The target is a NodB homology domain-containing protein from Alternaria.

Target sequence: MSDSNHLGVPMCLEEFGLACDGSKWPPGFNTSATPRPRLGDVPYGKKFRSCTVENKLALTYDDGPSQWTPDLLDILKEHDAKATFFVSGIKLYDDLVNHRSEKTPAIIRRMYNEGHQIAGHTWSHPDMDQLDSQQRRHELIKGEIGFVDILGFFPTYMRPPYNICGAECQTDVGELGYHVVSVEAPAISQMA

Starting nanobody, numbered sequentially like the target: EVQLLESGGGLVQAGDSLRLSCAASGRTFSNYIMGWFRQAPGKEREFVAAIGFLGSVTYYADSVKGRFTISRDNAKNTVYLQMNSLKPEDTAIYYCAAKLAPMGFNPPSPDSYDYWGQGTQVTVSS

The two are predicted to dock like this:
């Protein structure tokens, strides 16, 4: 068994279906042919670290939702605070292909309804530089399918896993209309 | 690009129902998120409702929840607003709006929408 260039697809046996979710496609509308209009002054594909909105503090959270996200949302609401959540697409589902739960979708809708920003964090949280261009595009499109199903739209900001997105990654995400946010960037809703 | 034409407005009494239609010209209607906004005299344009391009996800302003229903028929390139239990406060010019593609979108924000109709007047008398 040998995989070069991180071509390893998880071993997917029927009894271990959840372990394979990163390689699967979610059900829903495939957004690959959706128009990708370019709007605004924020660069597409390039990483950026600052926001032009003066005197604002930005709270950002990666890798959710989790079982603790509702408690976090309660705390944010208590303090009248807003945050940006960078969500991995695979976290939108409890059982990707066999069963659909409304537990995580309800948390995502709550984030939006309570005034928080939602942004992408790829589908399976890979090192994007270990992927080829088609695999990187799939990582974004898989997440979009889930967001469209839950919210009716998908975000155009993303933070790359491990903060890794080199030149080829930046080209691919930019062609799909994404703005790439570094780990030090402020809340993206405050950017023009 | 798309052109939008609202219809179905008129004068009704409080408690009545009314259905607005917005016909879209264009073969790519199914790529658009659709919304309804309204503007009363002397007020800013306000969000009423939005519907995703698949028709399954909807958003409503708090002032109309439970009374208004947005729907769409992609085969007819039309979006509808069913308005029940109308109140004098619902009197306004109602505008249909469209957003190309389901990306980078904030349903209540007028700035999120790319195309607008010319509006249809709804007047609710007491």
């Amino acid at each position: 068994m040998s995989d070069s260039n991180h071509l390893g697809v998880p071993m997917c046996l029927e009894e271990f279906g959840l372990a394979c979710d990163g390689s699967k496609w979610p059900p829903g509308f495939n957004t690959s042919a959706t128009p990708r209009p370019r709007l605004g002054d924020v660069p597409y594909g390039k990483k950026f670290r600052s926001c032009t909105v003066e005197n604002k503090l930005a709270l950002t959270y990666d890798d959710g939702p989790s079982q603790w996200t509702p408690d976090l949302l309660d705390i944010l609401k208590e303090h009248d605070a807003k945050a940006t959540f960078f969500v991995s697409g695979i976290k939108l589902y409890d059982d990707l292909v066999n069963h659909r739960s409304e537990k995580t979708p309800a948390i995502i809708r709550r984030m939006y309804n309570e005034g928080h920003q939602i942004a992408g964090h790829t589908w399976s949280h890979p090192d994007m530089d270990q992927l080829d261009s088609q695999q990187r595009r799939h990582e974004l499109i898989k997440g979009e399918i889930g967001f469209v199903d839950i919210l009716g739209f998908f975000p155009t900001y993303m933070r790359p896993p491990y903060n890794i997105c080199g030149a080829e990654c930046q080209t691919d995400v930019g062609e799909l209309g994404y703005h790439v946010v570094s780990v030090e960037a402020p809340a993206i809703s405050q950017m023009a | 690009e798309v052109q939008l034409l609202e219809s179905g407005g008129g004068l009704v009494q409080a408690g009545d129902s009314l259905r607005l239609s917005c016909a879209a010209s264009g073969r790519t209607f199914s790529n658009y998120i659709m919304g309804w906004f309204r503007q009363a005299p002397g007020k800013e344009r306000e969000f009423v409702a939005a519907i995703g391009f698949l028709g399954s996800v909807t958003y409503y302003a708090d002032s109309v929840k439970g009374r208004f229903t947005i729907s769409r028929d992609n085969a007819k390139n039309t979006v509808y607003l069913q308005m029940n239990s109308l109140k004098p406060e619902d009197t306004a010019i109602y505008y249909c709006a469209a957003k190309l593609a389901p990306m980078g979108f904030n349903p209540p924000s007028p700035d999120s929408y790319d195309y607008w109709g010319q509006g249809t007047q709804v007047t609710v008398s007491s």

Nothing here is measured: the structures are predicted, and every effect on binding is a model's judgment of the predicted interface.

## Trial 1: I33T + S56H + P102G

In the binder's CDR1, I33 grazes target G152 and F153, while S56 in CDR2 has no steady partner. P102 in CDR3 packs against target T34, V148, F153 and F154, and shares a backbone hydrogen bond with F154.

The modelled interface deteriorates sharply, so the start remains the running best. H56 gains a hydrogen bond to the target's D149 backbone, and T33 touches only lightly. G102 keeps the backbone bond but loses the ring's packing, one possible cost.

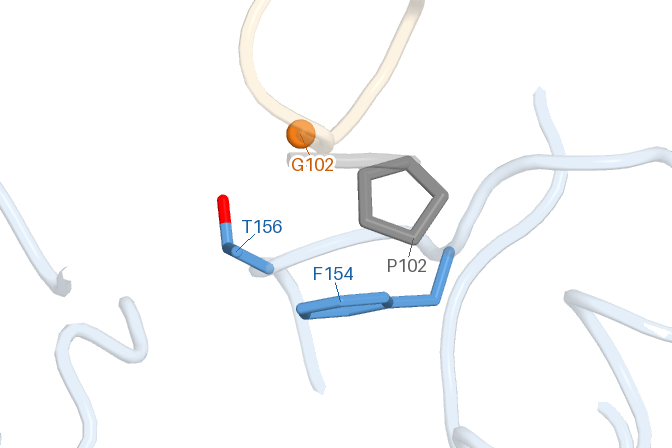
Binder P102G near target F154 and T156, with the old binder laid onto the new pose (old side chain gray, new orange, target blue). Throughout, dashed lines are the polar contacts of just the one model drawn; the discussion ignores those that don't recur across predictions.

## Trial 2: I33T + S56H

The same CDR1 and CDR2 substitutions are made with P102 intact, replacing the lightly touching I33 and the unengaged S56.

Computed binding goes far down, and the model cannot place the variant confidently. This pair is therefore unfavorable in the starting design even without P102G, though neither member is isolated.

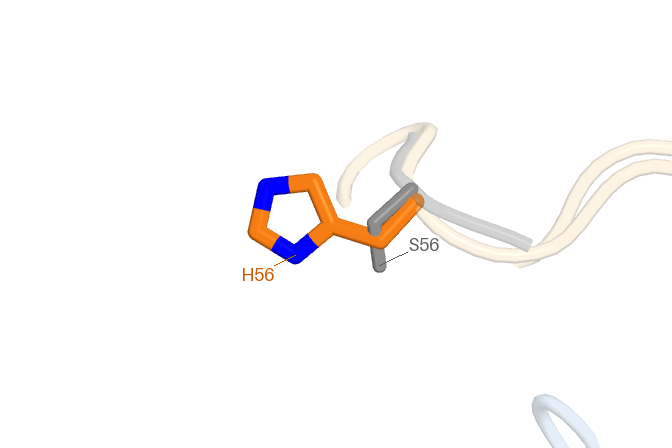
Binder S56H laid onto the earlier pose, with no target residue near enough to draw.

## Trial 3: L100I + F105H

Two binder CDR3 residues change: L100 rests on target P35, and F105 on target F153.

The variant is much less likely to bind, by the model, and is dropped. The pose shifts, I100 meets target P37, and the H105 backbone hydrogen-bonds to target Y112. Polar histidine may be a poor replacement in a contact between two phenylalanines.

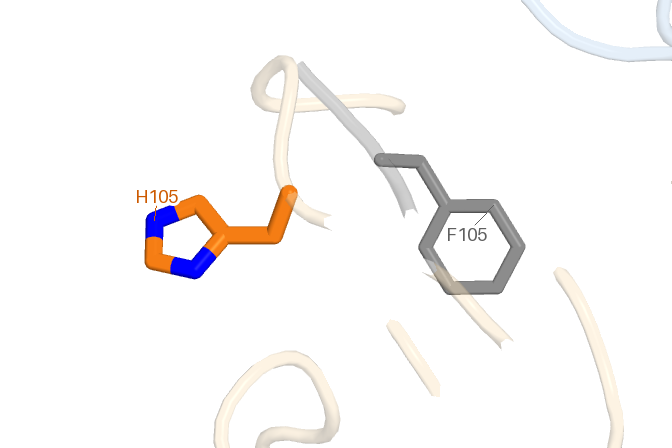
Binder F105H, with the old binder laid onto the new pose and no target residue within drawing range.

## Trial 4: F53W + K99L

Binder F53 in CDR2 lies against target F29 and V148. K99 in CDR3 only brushes target L39.

The pair is computed to be strongly unfavorable, with no reliable pose. Tryptophan may be too bulky here, but removing the lysine's charge could also matter.

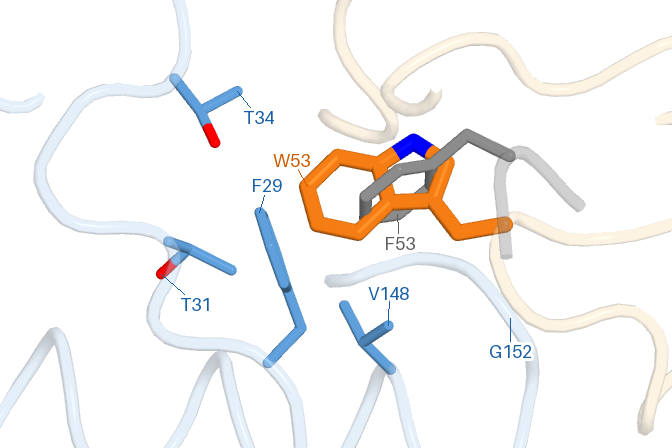
Binder F53W among target F29, T31, T34, V148 and G152.

## Trial 5: L54Q + Y59W

In binder CDR2, L54 contacts target F29. Y59 packs against target Y112 and F153 and hydrogen-bonds to the L151 backbone.

Computed binding falls steeply, leaving the pose uncertain and the start still ahead. Glutamine makes a hydrophobic contact polar, and tryptophan lacks tyrosine's hydroxyl; either could be costly.

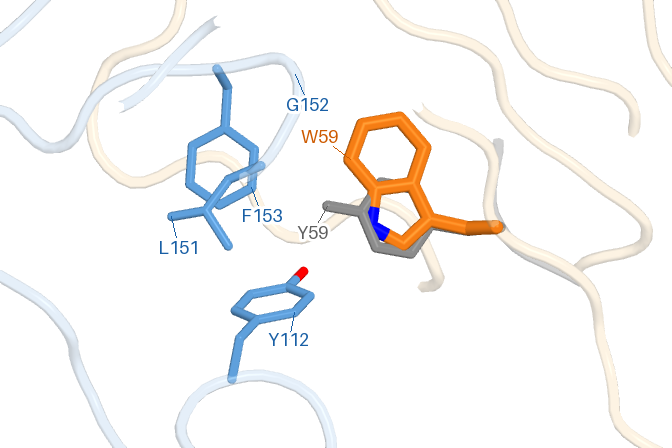
Binder Y59W beside target Y112, L151, G152 and F153.

## Trial 6: S30R + F53P + L100I

Binder S30 in CDR1 has no lasting contact. F53 sits on target F29 and V148, and L100 on target P35.

The modelled interface improves, and all three substitutions enter the running best. P53 retains both partners, R30 grazes target F29, and I100 barely reaches target P35. Binder N31 now packs on F29 too. A compact, rigid proline may help CDR2 settle, although the credit cannot be divided.

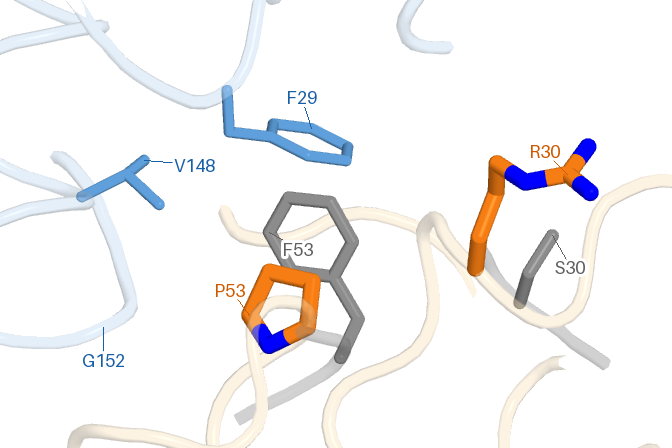
Binder F53P and S30R near target F29, V148 and G152.

## Trial 7: S56H + P102G

Binder S56 still lacks a partner. P102 now packs against target F29, V148, F153 and F154, alongside its backbone bond to F154.

Computed binding goes up, and this becomes the running best. H56 hydrogen-bonds to target D149 and, through its backbone, to R109. G102 keeps the F154 bond. Binder L54 moves from target F29 to D149, and V57 gains target R109 and I150, suggesting that better CDR2 seating outweighs the lost proline packing. Both substitutions appeared in trial 1, so their value seems to depend on context.

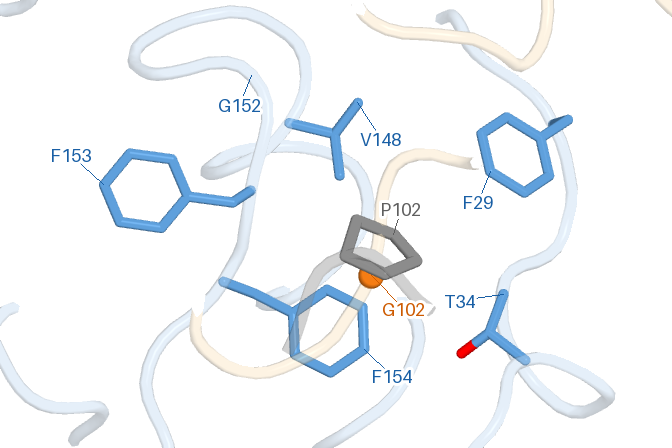
Binder P102G amid target F29, T34, V148, G152, F153 and F154.

## Trial 8: G52N + G102N

Two binder glycines gain side chains. G52 in CDR2 skims target G152, and G102 bonds backbone to backbone with target F154.

By the model, binding becomes far less likely, and no dependable pose emerges. Asparagine may crowd either close approach, so both glycines stay.

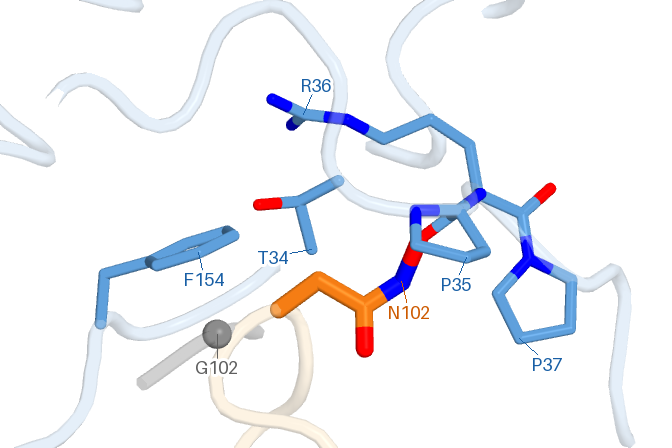
Binder G102N near target T34, P35, R36, P37 and F154.

## Trial 9: N31D + Y59L

Binder N31 leans on target F29. Y59 packs against target Y112 and hydrogen-bonds to the L151 backbone.

The modelled interface deteriorates badly, and the pair is discarded. The pose shifts, D31 loses steady contact, and L59 scarcely reaches target Y112. Leucine cannot supply the hydroxyl's bond, and a negative charge probably suits the F29 ring poorly.

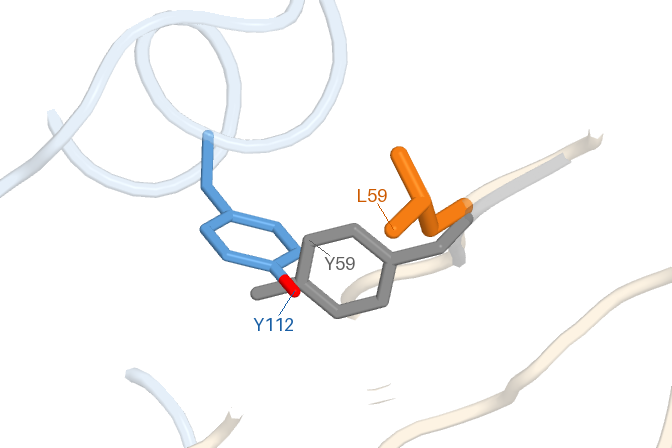
Binder Y59L by target Y112, with the old binder laid onto the new pose.

## Trial 10: I33L + G102P

Binder I33 lightly touches target G152, while G102 offers only its backbone bond to target F154.

The result is computed to be unfavorable, so the running best stands. L33 packs on target F153, and P102 recovers its hydrophobic contacts. However, binder H56 and V57 both lose target R109. Added packing in one place may unseat a neighboring loop.

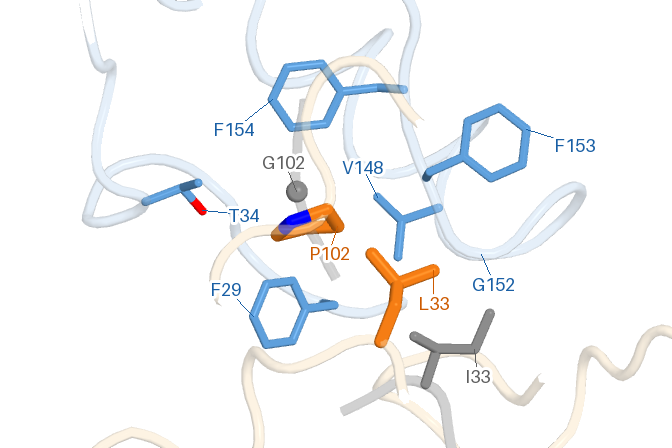
Binder G102P and I33L near target F29, T34, V148, G152, F153 and F154.

## Trial 11: G52A + G102N + P107G

Binder G52 lies just against target G152, and G102 bonds to target F154. P107 in CDR3 rests on target F153.

Computed binding drops heavily, with no trustworthy pose. As in trial 8, both glycines are replaced, which again suggests crowding. Losing the proline may also loosen CDR3.

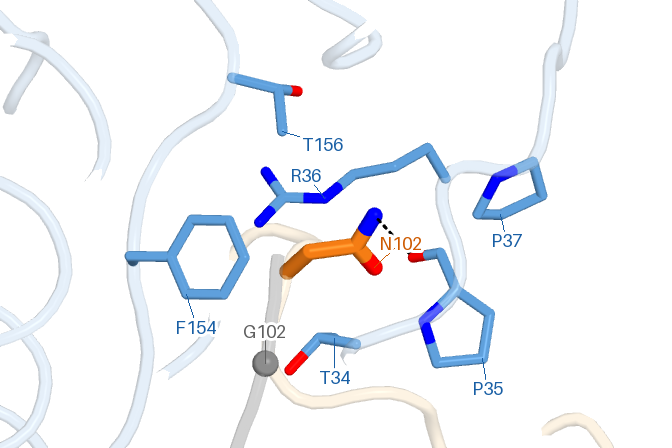
Binder G102N beside target T34, P35, R36, P37, F154 and T156.

## Trial 12: P53R + L54Y + Y59F

In binder CDR2, P53 contacts target V148 and G152, and L54 contacts target D149. Y59 holds target Y112 and the L151 backbone.

The model finds this variant much less likely to bind and cannot settle its position. Phenylalanine removes the hydrogen-bonding hydroxyl, but the two larger neighbors could equally disrupt the fit.

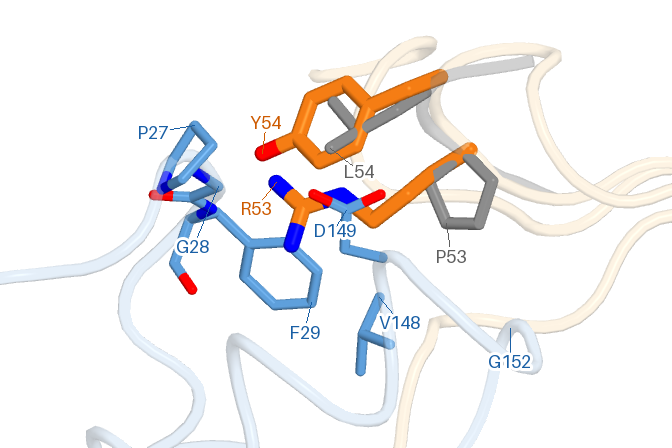
Binder P53R and L54Y laid onto the earlier pose, near target P27, G28, F29, V148, D149 and G152.

## Trial 13: V57F + P107I

Binder V57 in CDR2 nestles against target R109, I150 and L151. P107 packs on target F153.

The modelled interface deteriorates, and neither substitution is kept. F57 spreads over target D149 to G152 but leaves R109, while I107 trades target F153 for G152. Binder Y59 loses its packing on target Y112, so the larger side chains may displace useful contacts.

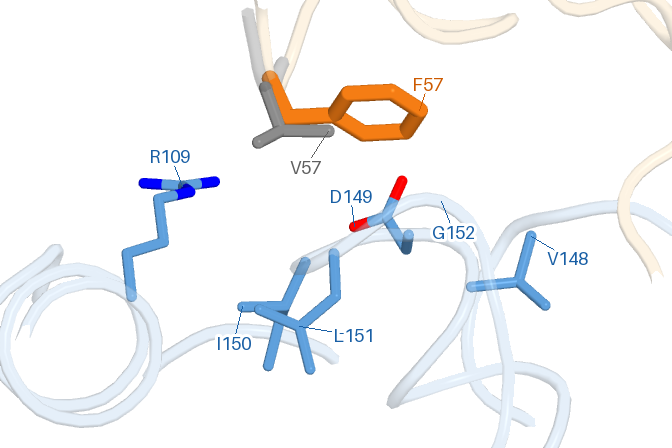
Binder V57F among target R109, V148, D149, I150, L151 and G152.

## Trial 14: N31L + Y59I

Binder N31 contacts target F29, and Y59 engages target Y112 and the L151 backbone.

These changes are computed to be highly unfavorable and yield no convincing pose. Every replacement of Y59 so far accompanies a large predicted loss, always alongside other substitutions. The pattern suggests that tyrosine's ring and hydroxyl work together.

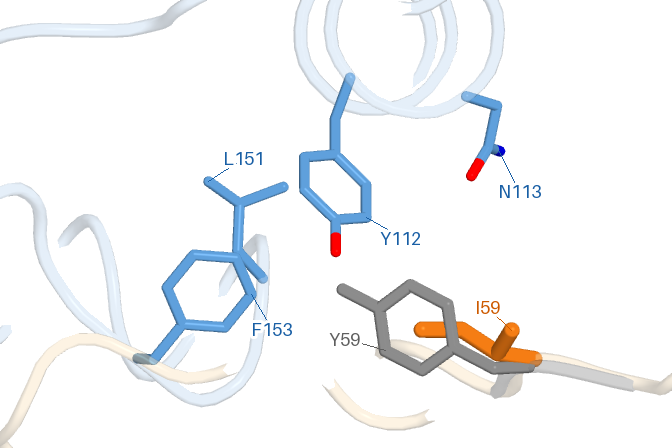
Binder Y59I laid onto the earlier pose, near target Y112, N113, L151 and F153.

## Trial 15: L54I + M103P + S112E

Binder L54 touches target D149, and binder S112 in CDR3 has no steady contact. M103, also in CDR3, reaches across target R36, P37, F154, T156, G177 and Y178.

Computed binding goes down substantially, leaving the running best unchanged. I54 retains its partner and E112 finds none, but P103 keeps only target F154 and T156. Losing methionine's long, flexible reach is the likeliest explanation.

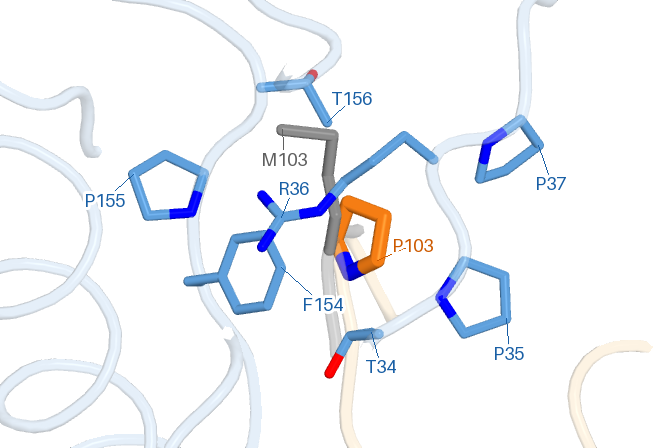
Binder M103P near target T34, P35, R36, P37, F154, P155 and T156.

## Trial 16: I33T + P108Y

Binder I33 only grazes target G152, and P108 in CDR3 has no consistent partner.

The variant is more likely to bind, by the model, and both substitutions are kept. T33 hydrogen-bonds to the target's G152 backbone, while Y108 packs against target Y112 and hydrogen-bonds to N113. Both plausibly put underused positions to work. I33T accompanied predicted losses in trials 1 and 2, again pointing to context.

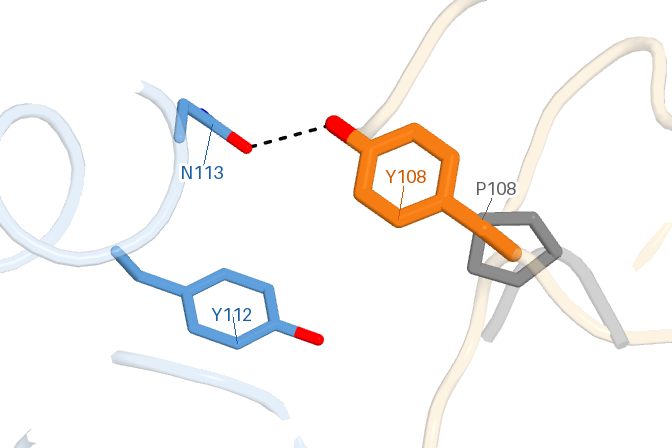
Binder P108Y beside target Y112 and N113.

## What the target wants

The best design overall comes from trial 16 and carries S30R + I33T + F53P + S56H + L100I + P102G + P108Y. Its interface is confidently modelled, and its predicted binding is far better than the start's.

Final sequence: EVQLLESGGGLVQAGDSLRLSCAASGRTFRNYTMGWFRQAPGKEREFVAAIGPLGHVTYYADSVKGRFTISRDNAKNTVYLQMNSLKPEDTAIYYCAAKIAGMGFNPYSPDSYDYWGQGTQVTVSS

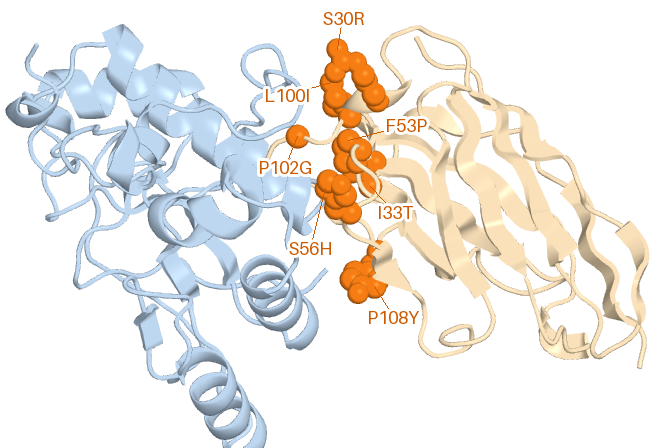
The final complex, with the target pale blue, the binder pale orange and side chains that differ from the start as orange spheres.

The predictions favor a binder that hydrogen-bonds to the target's backbone from L151 to F154: Y59 to L151, T33 to G152, and glycines 102 and 104 to F154. Around this core, they favor a long hydrophobic side chain at binder 103, and rings at binder 105, 107 and 108 against target F153 and Y112.

In CDR2, they favor compact residues at 52, 53 and 57, and a histidine at 56 that can hydrogen-bond to target D149 and R100. They argue against replacing Y59, shortening M103, making binder 105 polar or adding bulk where the loops lie close. Since every trial combines substitutions, these preferences remain inferences, best applied in the setting of the final design.